# Reading a nanobody interface on 5-hydroxyisourate hydrolase

The surface this nanobody covers on its target, a 5-hydroxyisourate hydrolase from Streptomycetaceae, is made of short stretches of strand, part of a helix and the loops around them. Every structure and binding outcome here is a computational prediction, and none comes from an assay.

Target sequence: MSLSVHIVDSAFGVPAADVDVQLRHATGDDWRELVRGRTGADGRLAVLGDRDVPPGVYQVICDLDAYYAALGALPLNPRAVVEFRVSESDADMHLSIVVSAHSFMSYRAA

Starting nanobody: EVQVVESGGGLVQPGGSLRLSCAASGFTFSIRDRAMAWYRQAPGNQHERVAIILLNGGTHYPDSVKGRFTISRDNAKNTGYLQMNSLKSEDTAVYYCARYALSLSTGKLSPYWGQGTQVTVSS

Folding the sequences together gives this model.
Amino acid sequence: MSLSVHIVDSAFGVPAADVDVQLRHATGDDWRELVRGRTGADGRLAVLGDRDVPPGVYQVICDLDAYYAALGALPLNPRAVVEFRVSESDADMHLSIVVSAHSFMSYRAA
Amino acid sequence: EVQVVESGGGLVQPGGSLRLSCAASGFTFSIRDRAMAWYRQAPGNQHERVAIILLNGGTHYPDSVKGRFTISRDNAKNTGYLQMNSLKSEDTAVYYCARYALSLSTGKLSPYWGQGTQVTVSS
Repeated sequence: MSLSVHIVDSAFGVPAADVDVQLRHATGDDWRELVRGRTGADGRLAVLGDRDVPPGVYQVICDLDAYYAALGALPLNPRAVVEFRVSESDADMHLSIVVSAHSFMSYRAA
Repeated sequence: EVQVVESGGGLVQPGGSLRLSCAASGFTFSIRDRAMAWYRQAPGNQHERVAIILLNGGTHYPDSVKGRFTISRDNAKNTGYLQMNSLKSEDTAVYYCARYALSLSTGKLSPYWGQGTQVTVSS
């Protein structure tokens, strides 16, 4: 079982490198941080590495403020927050996140 | 208005080198230079981006030119460069510079293009 993230900057058509990413797990009404990481030069991050997670609701949080500040821009979304469900039958999860200064879009890649 | 002018194209033998230049003008307080890219287009082909340099100095190249082409810029002169080494016949194309400018009033990032410069690699 794996969770990976691929972030692409649609404004410049490049991988979004060095984006800080946080993973949280829902615990009742609260969120528990599980891990932090940073995308590589290819815009990818194996968020969990070799770890498994129980079924539940999770959030991936990408720091767009810091990313776009290094590029001289101020994004509409300071963070991209993607909430998603992990079920018992999920083998791998690959999230694609396309960002710009004005928007983001996420989807599960096959 | 932002204006972009390429130069430095020409005829070169395979294995040779060329340096292209991308001079730009017309940036203002409200229209800010953020990135520079080089594209090329050969007859009958779609255009291909061969290099981009971002404000933070980050660079990206496709595999077709990686290790042979180097993008750089001189901010004092509002000029960027593409150093092309180990040129091959398949590098023959018109090369276009794009300057990505941010409008502070709208937040829109837009490319501004030059007219292109021809590079011909022939044996």

Residues are numbered sequentially along each chain, without an antibody numbering scheme. Each step makes one replacement in the parent, the best design so far.

## Around the three binding loops

Step 1. L109R, in the binder's CDR3 loop, would impair recognition of the target. True?

Result: True, recognition is predicted to suffer. Arginine puts a long, positively charged side chain where a hydrophobic leucine was. Neither the starting design nor this variant has a reliable modelled position on the target, so contacts cannot explain the decline.

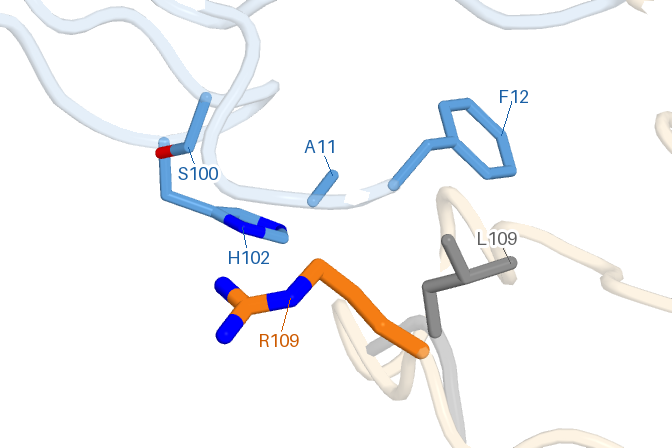
L109R near target A11, F12, S100 and H102, with the old side chain gray, the new one orange and target residues blue. The close-ups each come from a single predicted structure, whose polar contacts are dashed; the description keeps to bonds found in a majority of the models.

Step 2. Does L55Q, in CDR2, hurt binding?

Result: Yes, it hurts predicted binding. Glutamine is close to leucine in size but ends in a polar amide. Lost hydrophobic character may be the cost, though the complex is too uncertain to show it.

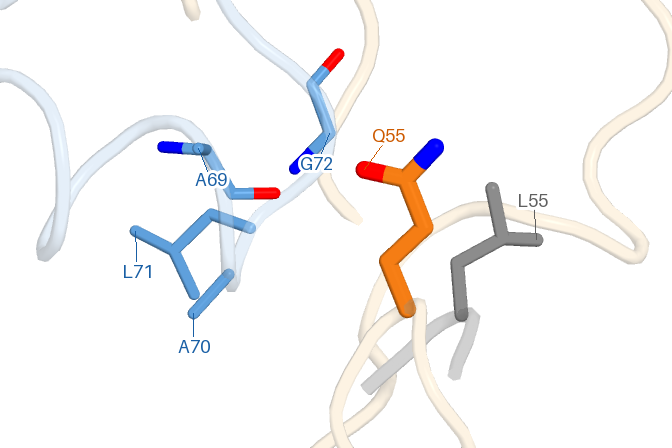
L55Q near target A69, A70, L71 and G72, with the old binder superimposed on the new pose.

Step 3. Is the effect of L55F on interface affinity enhancing, neutral or detrimental?

Result: Detrimental, by prediction. Phenylalanine keeps this CDR2 position hydrophobic but makes it larger and flatter. That suggests shape matters too, although there is still no dependable pose to inspect.

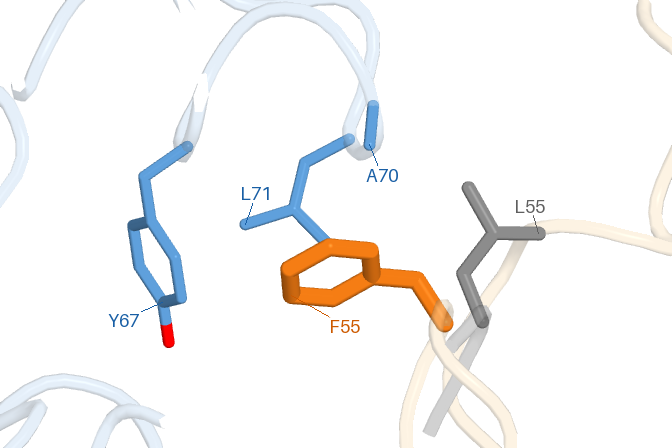
L55F near target Y67, A70 and L71, with the old binder superimposed on the new pose.

Step 4. What is the effect of R34W, in CDR1, on binding?

Result: Negative, as computed. A flexible, charged side chain gives way to a rigid double ring. The binder's placement stays unresolved, so the loss of charge cannot be separated from the gain in bulk.

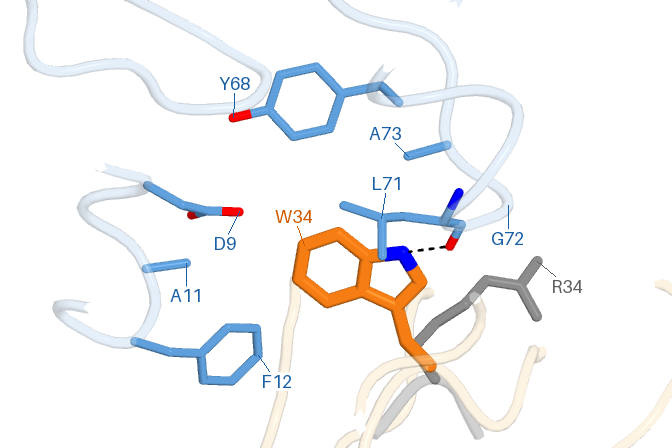
R34W near target D9, A11, F12, Y68, L71, G72 and A73.

Step 5. What happens to binding if we go with A35F, next door in CDR1?

Result: Predicted binding gets weaker. Phenylalanine needs much more room than alanine's methyl group. Crowding is plausible, but no trustworthy structure confirms it.

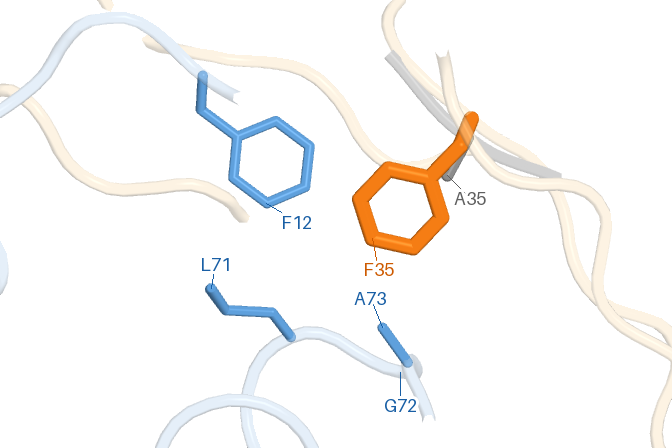
A35F near target F12, L71, G72 and A73, with the old binder superimposed on the new pose.

## The flanks of CDR2

Step 6. H60L, in CDR2, would impair recognition of the target. True?

Result: True, modelled recognition is impaired. Leucine removes both the ring and the hydrogen-bonding groups of histidine, and the binder again finds no convincing placement. The starting design is still the parent.

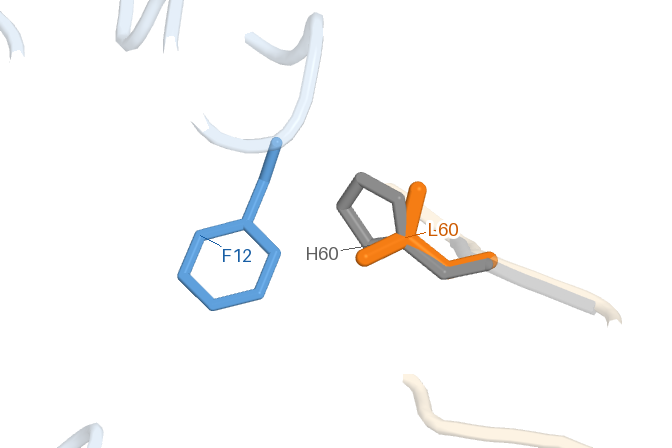
H60L near target F12, with the old binder superimposed on the new pose.

Step 7. Does H60Y hurt binding?

Result: No, it is predicted to help. The binder now settles into a credible pose, with Y60 resting against target strand residues V14 and P15. Aromatic rings often pair well with proline and small aliphatic groups. Since leucine does worse here, a broad ring probably offers more than hydrophobicity alone. H60Y is carried forward.

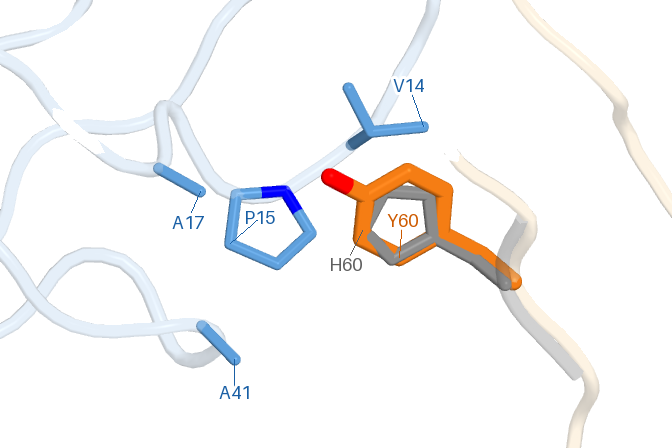
H60Y near target V14, P15, A17 and A41.

Step 8. How would you classify the effect of I52V, in CDR2, on affinity: enhancing, neutral or detrimental?

Result: Detrimental, and the predicted loss is large. In the parent, I52 lies against target F12. Valine is just one carbon smaller, yet the variant can no longer be placed with confidence. Isoleucine's extra reach may be needed to close the hydrophobic packing.

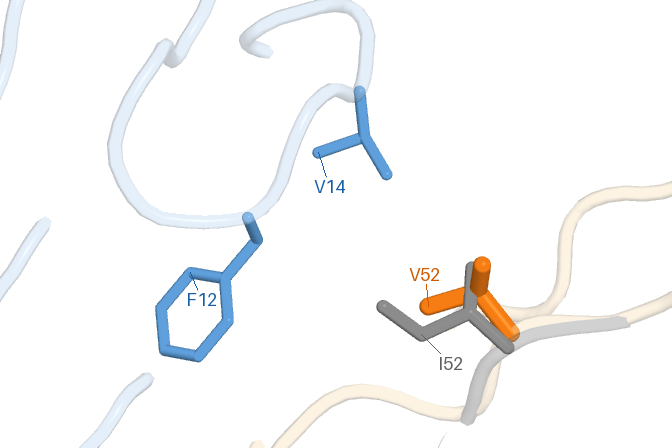
I52V near target F12 and V14, with the variant superimposed on the parent's pose.

## CDR3 and CDR1

Step 9. What is the effect of L109I, in CDR3?

Result: Positive, in the prediction. Both isomers touch F12 in a target loop. Elsewhere, binder Y100 gains contact with F12, while binder N56 loses contact with target A70. Isoleucine branches closer to the backbone, which may help CDR3 fit around the target's ring. L109I joins H60Y in the parent.

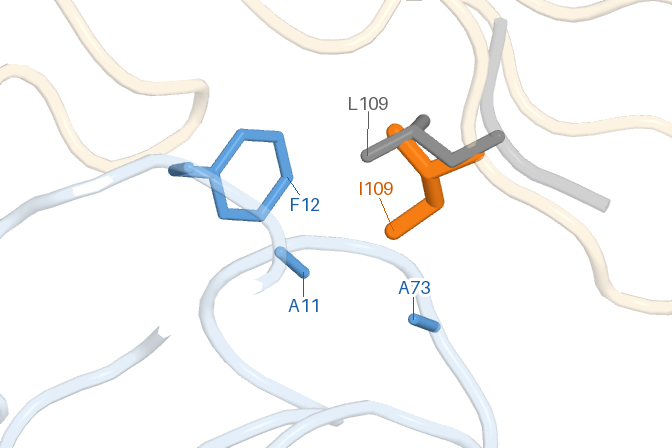
L109I near target A11, F12 and A73.

Step 10. What happens to binding with S103D, also in CDR3?

Result: Computed binding gets weaker. Neither serine nor the negatively charged aspartate keeps a lasting hold on the target. Binder R34 gains contact with target F12, and binder L102 with target A73, so the contacts do not explain the decline. Serine stays.

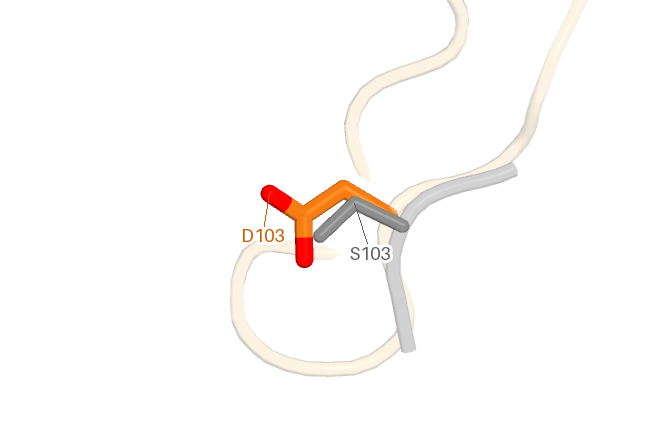
S103D, with no target residue close enough to draw.

Step 11. F29S, in CDR1, would impair recognition of the target. True?

Result: True, recognition is expected to worsen. Neither residue touches the target consistently, but binder I52 loses contact with target F12, while binder N56 regains target A70. A phenylalanine in this part of a nanobody often supports CDR1 from within, so a small polar replacement may disturb the interface indirectly. The parent keeps F29.

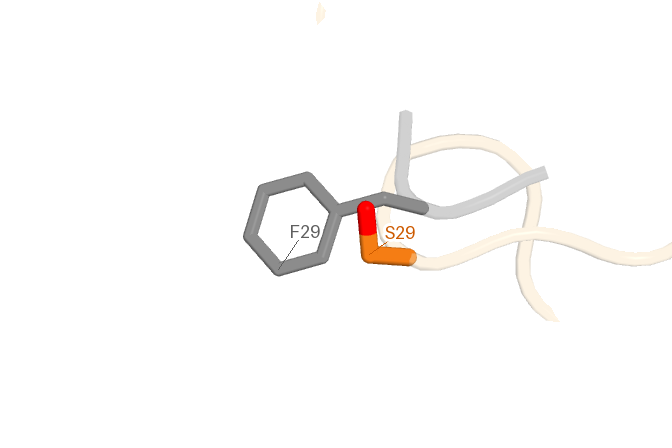
F29S, with no target residue near enough to appear.

Step 12. Does I109F, in CDR3, hurt binding?

Result: No, predicted binding is essentially unchanged. Phenylalanine keeps isoleucine's contact with target F12 and also reaches target Y68 and A73. Binder N56 and L102 pick up target A70 and A73, respectively. The site seems to accept a larger nonpolar group without rewarding the added contact, and I109 stays.

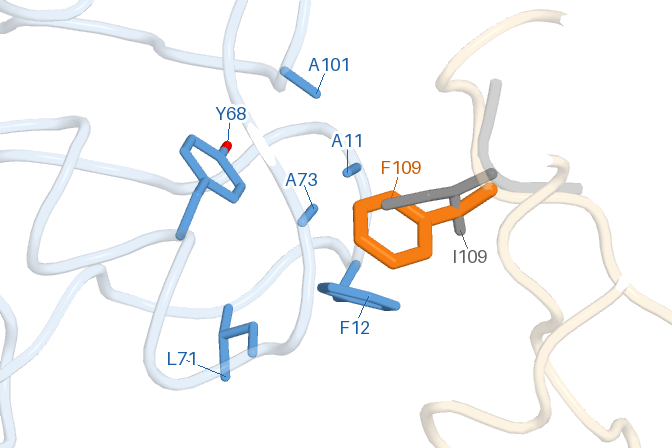
I109F near target A11, F12, Y68, L71, A73 and A101.

## CDR2 and CDR3

Step 13. Is G58R, in CDR2, enhancing, neutral or detrimental for affinity?

Result: Enhancing, as modelled. Glycine has no side chain and makes no persistent contact, whereas arginine lies along target A17 and forms a salt bridge with target D18. Its length and positive charge probably let it use an acidic group beside the hydrophobic patch. Binder L102 also gains contact with target A73. G58R is carried forward.

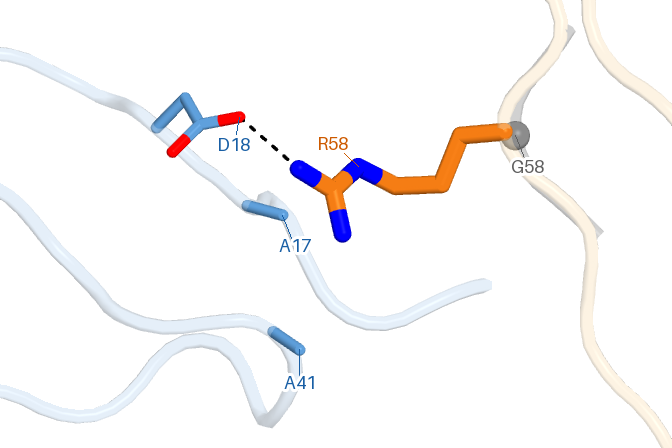
G58R near target A17, D18 and A41.

Step 14. What is the effect of S103D on this new parent?

Result: Neutral, by prediction. Again, neither side chain at this CDR3 position engages the target steadily. The same replacement is unfavorable in step 10, so its cost may depend on the rest of the binder. It helps in neither setting, and the parent is unchanged.

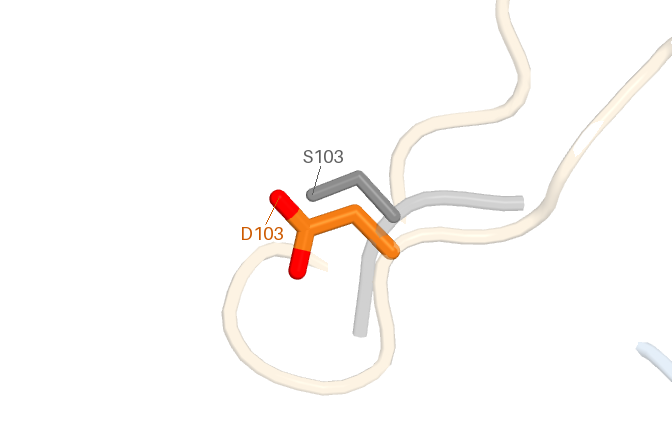
S103D, with no target residue within drawing distance.

Step 15. What happens to binding if we choose I109Y, in CDR3?

Result: Predicted binding gets much weaker. Tyrosine retains the contact with target F12, adds target A11 and forms a hydrogen bond to the backbone of target L71. Meanwhile, binder I52 loses contact with target V14. Phenylalanine is tolerated here, albeit in an earlier parent, which points to the hydroxyl. Burying it, or shifting the binder to satisfy it, may cost more than the bond returns. Isoleucine stays.

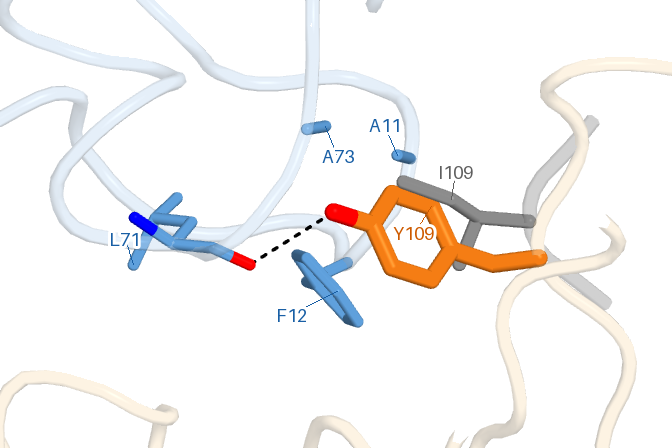
I109Y near target A11, F12, L71 and A73.

Step 16. L55T, in CDR2, would impair recognition of the target. True?

Result: True, computed recognition declines. Leucine sits against L71 in the target's helix, and threonine keeps that contact while adding a hydrogen bond to the same residue's backbone. The smaller nonpolar surface probably outweighs the new bond. Together with the glutamine and phenylalanine variants, this suggests a preference for a medium-sized aliphatic side chain. The parent keeps L55.

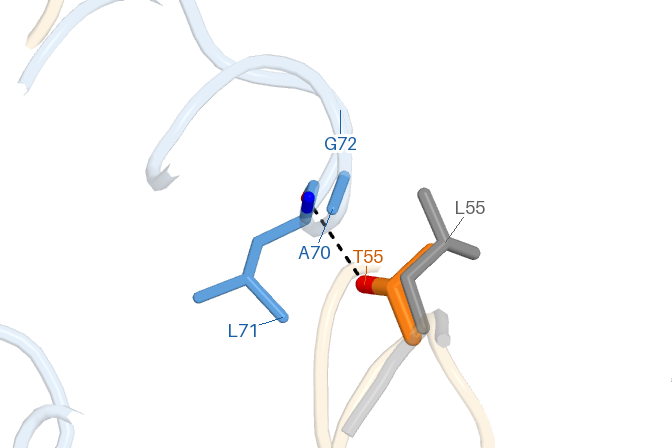
L55T near target A70, L71 and G72.

## The interface as a whole

The best design in the series is H60Y/L109I/G58R. Its predicted binding is far better than that of the starting design, and its interface is modelled with confidence.

Final sequence: EVQVVESGGGLVQPGGSLRLSCAASGFTFSIRDRAMAWYRQAPGNQHERVAIILLNGRTYYPDSVKGRFTISRDNAKNTGYLQMNSLKSEDTAVYYCARYALSLSTGKISPYWGQGTQVTVSS

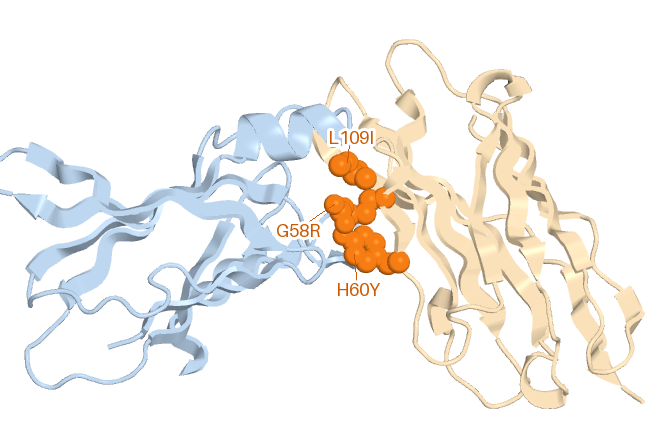
The whole final complex, with the target pale blue, the binder pale orange and the side chains that differ from the start as orange spheres.

The predictions favor a binder that surrounds target F12, here with R34, A35, L54, Y100 and I109. Binder position 109 does best with a nonpolar side chain: isoleucine beats leucine, and phenylalanine does about as well as isoleucine. Along the target's strand, the favored binder residues are isoleucine at 52 against V14, tyrosine at 60 over V14 and P15, and arginine at 58 to pair with D18. At the helix, leucine at binder position 55 suits target L71, with binder L54 and N56 packing alongside.

Hydrogen bonds complete the modelled interface. Binder R34 bonds to the backbone of target G72, framework residue R49 to that of target F12 and G13, and Y60 to that of target P15. The backbone of binder G107 bonds to target H102.

The predictions argue against large aromatics at binder positions 34, 35 and 55, polar side chains at 55, a shorter side chain at 52, leucine at 60, and arginine or tyrosine at 109. They also favor keeping F29 and offer no reason to put aspartate at 103, though neither position makes steady contact. On this largely hydrophobic surface, they favor well-fitted nonpolar packing and a complementary charge beside it over simply adding contacts or hydrogen bonds.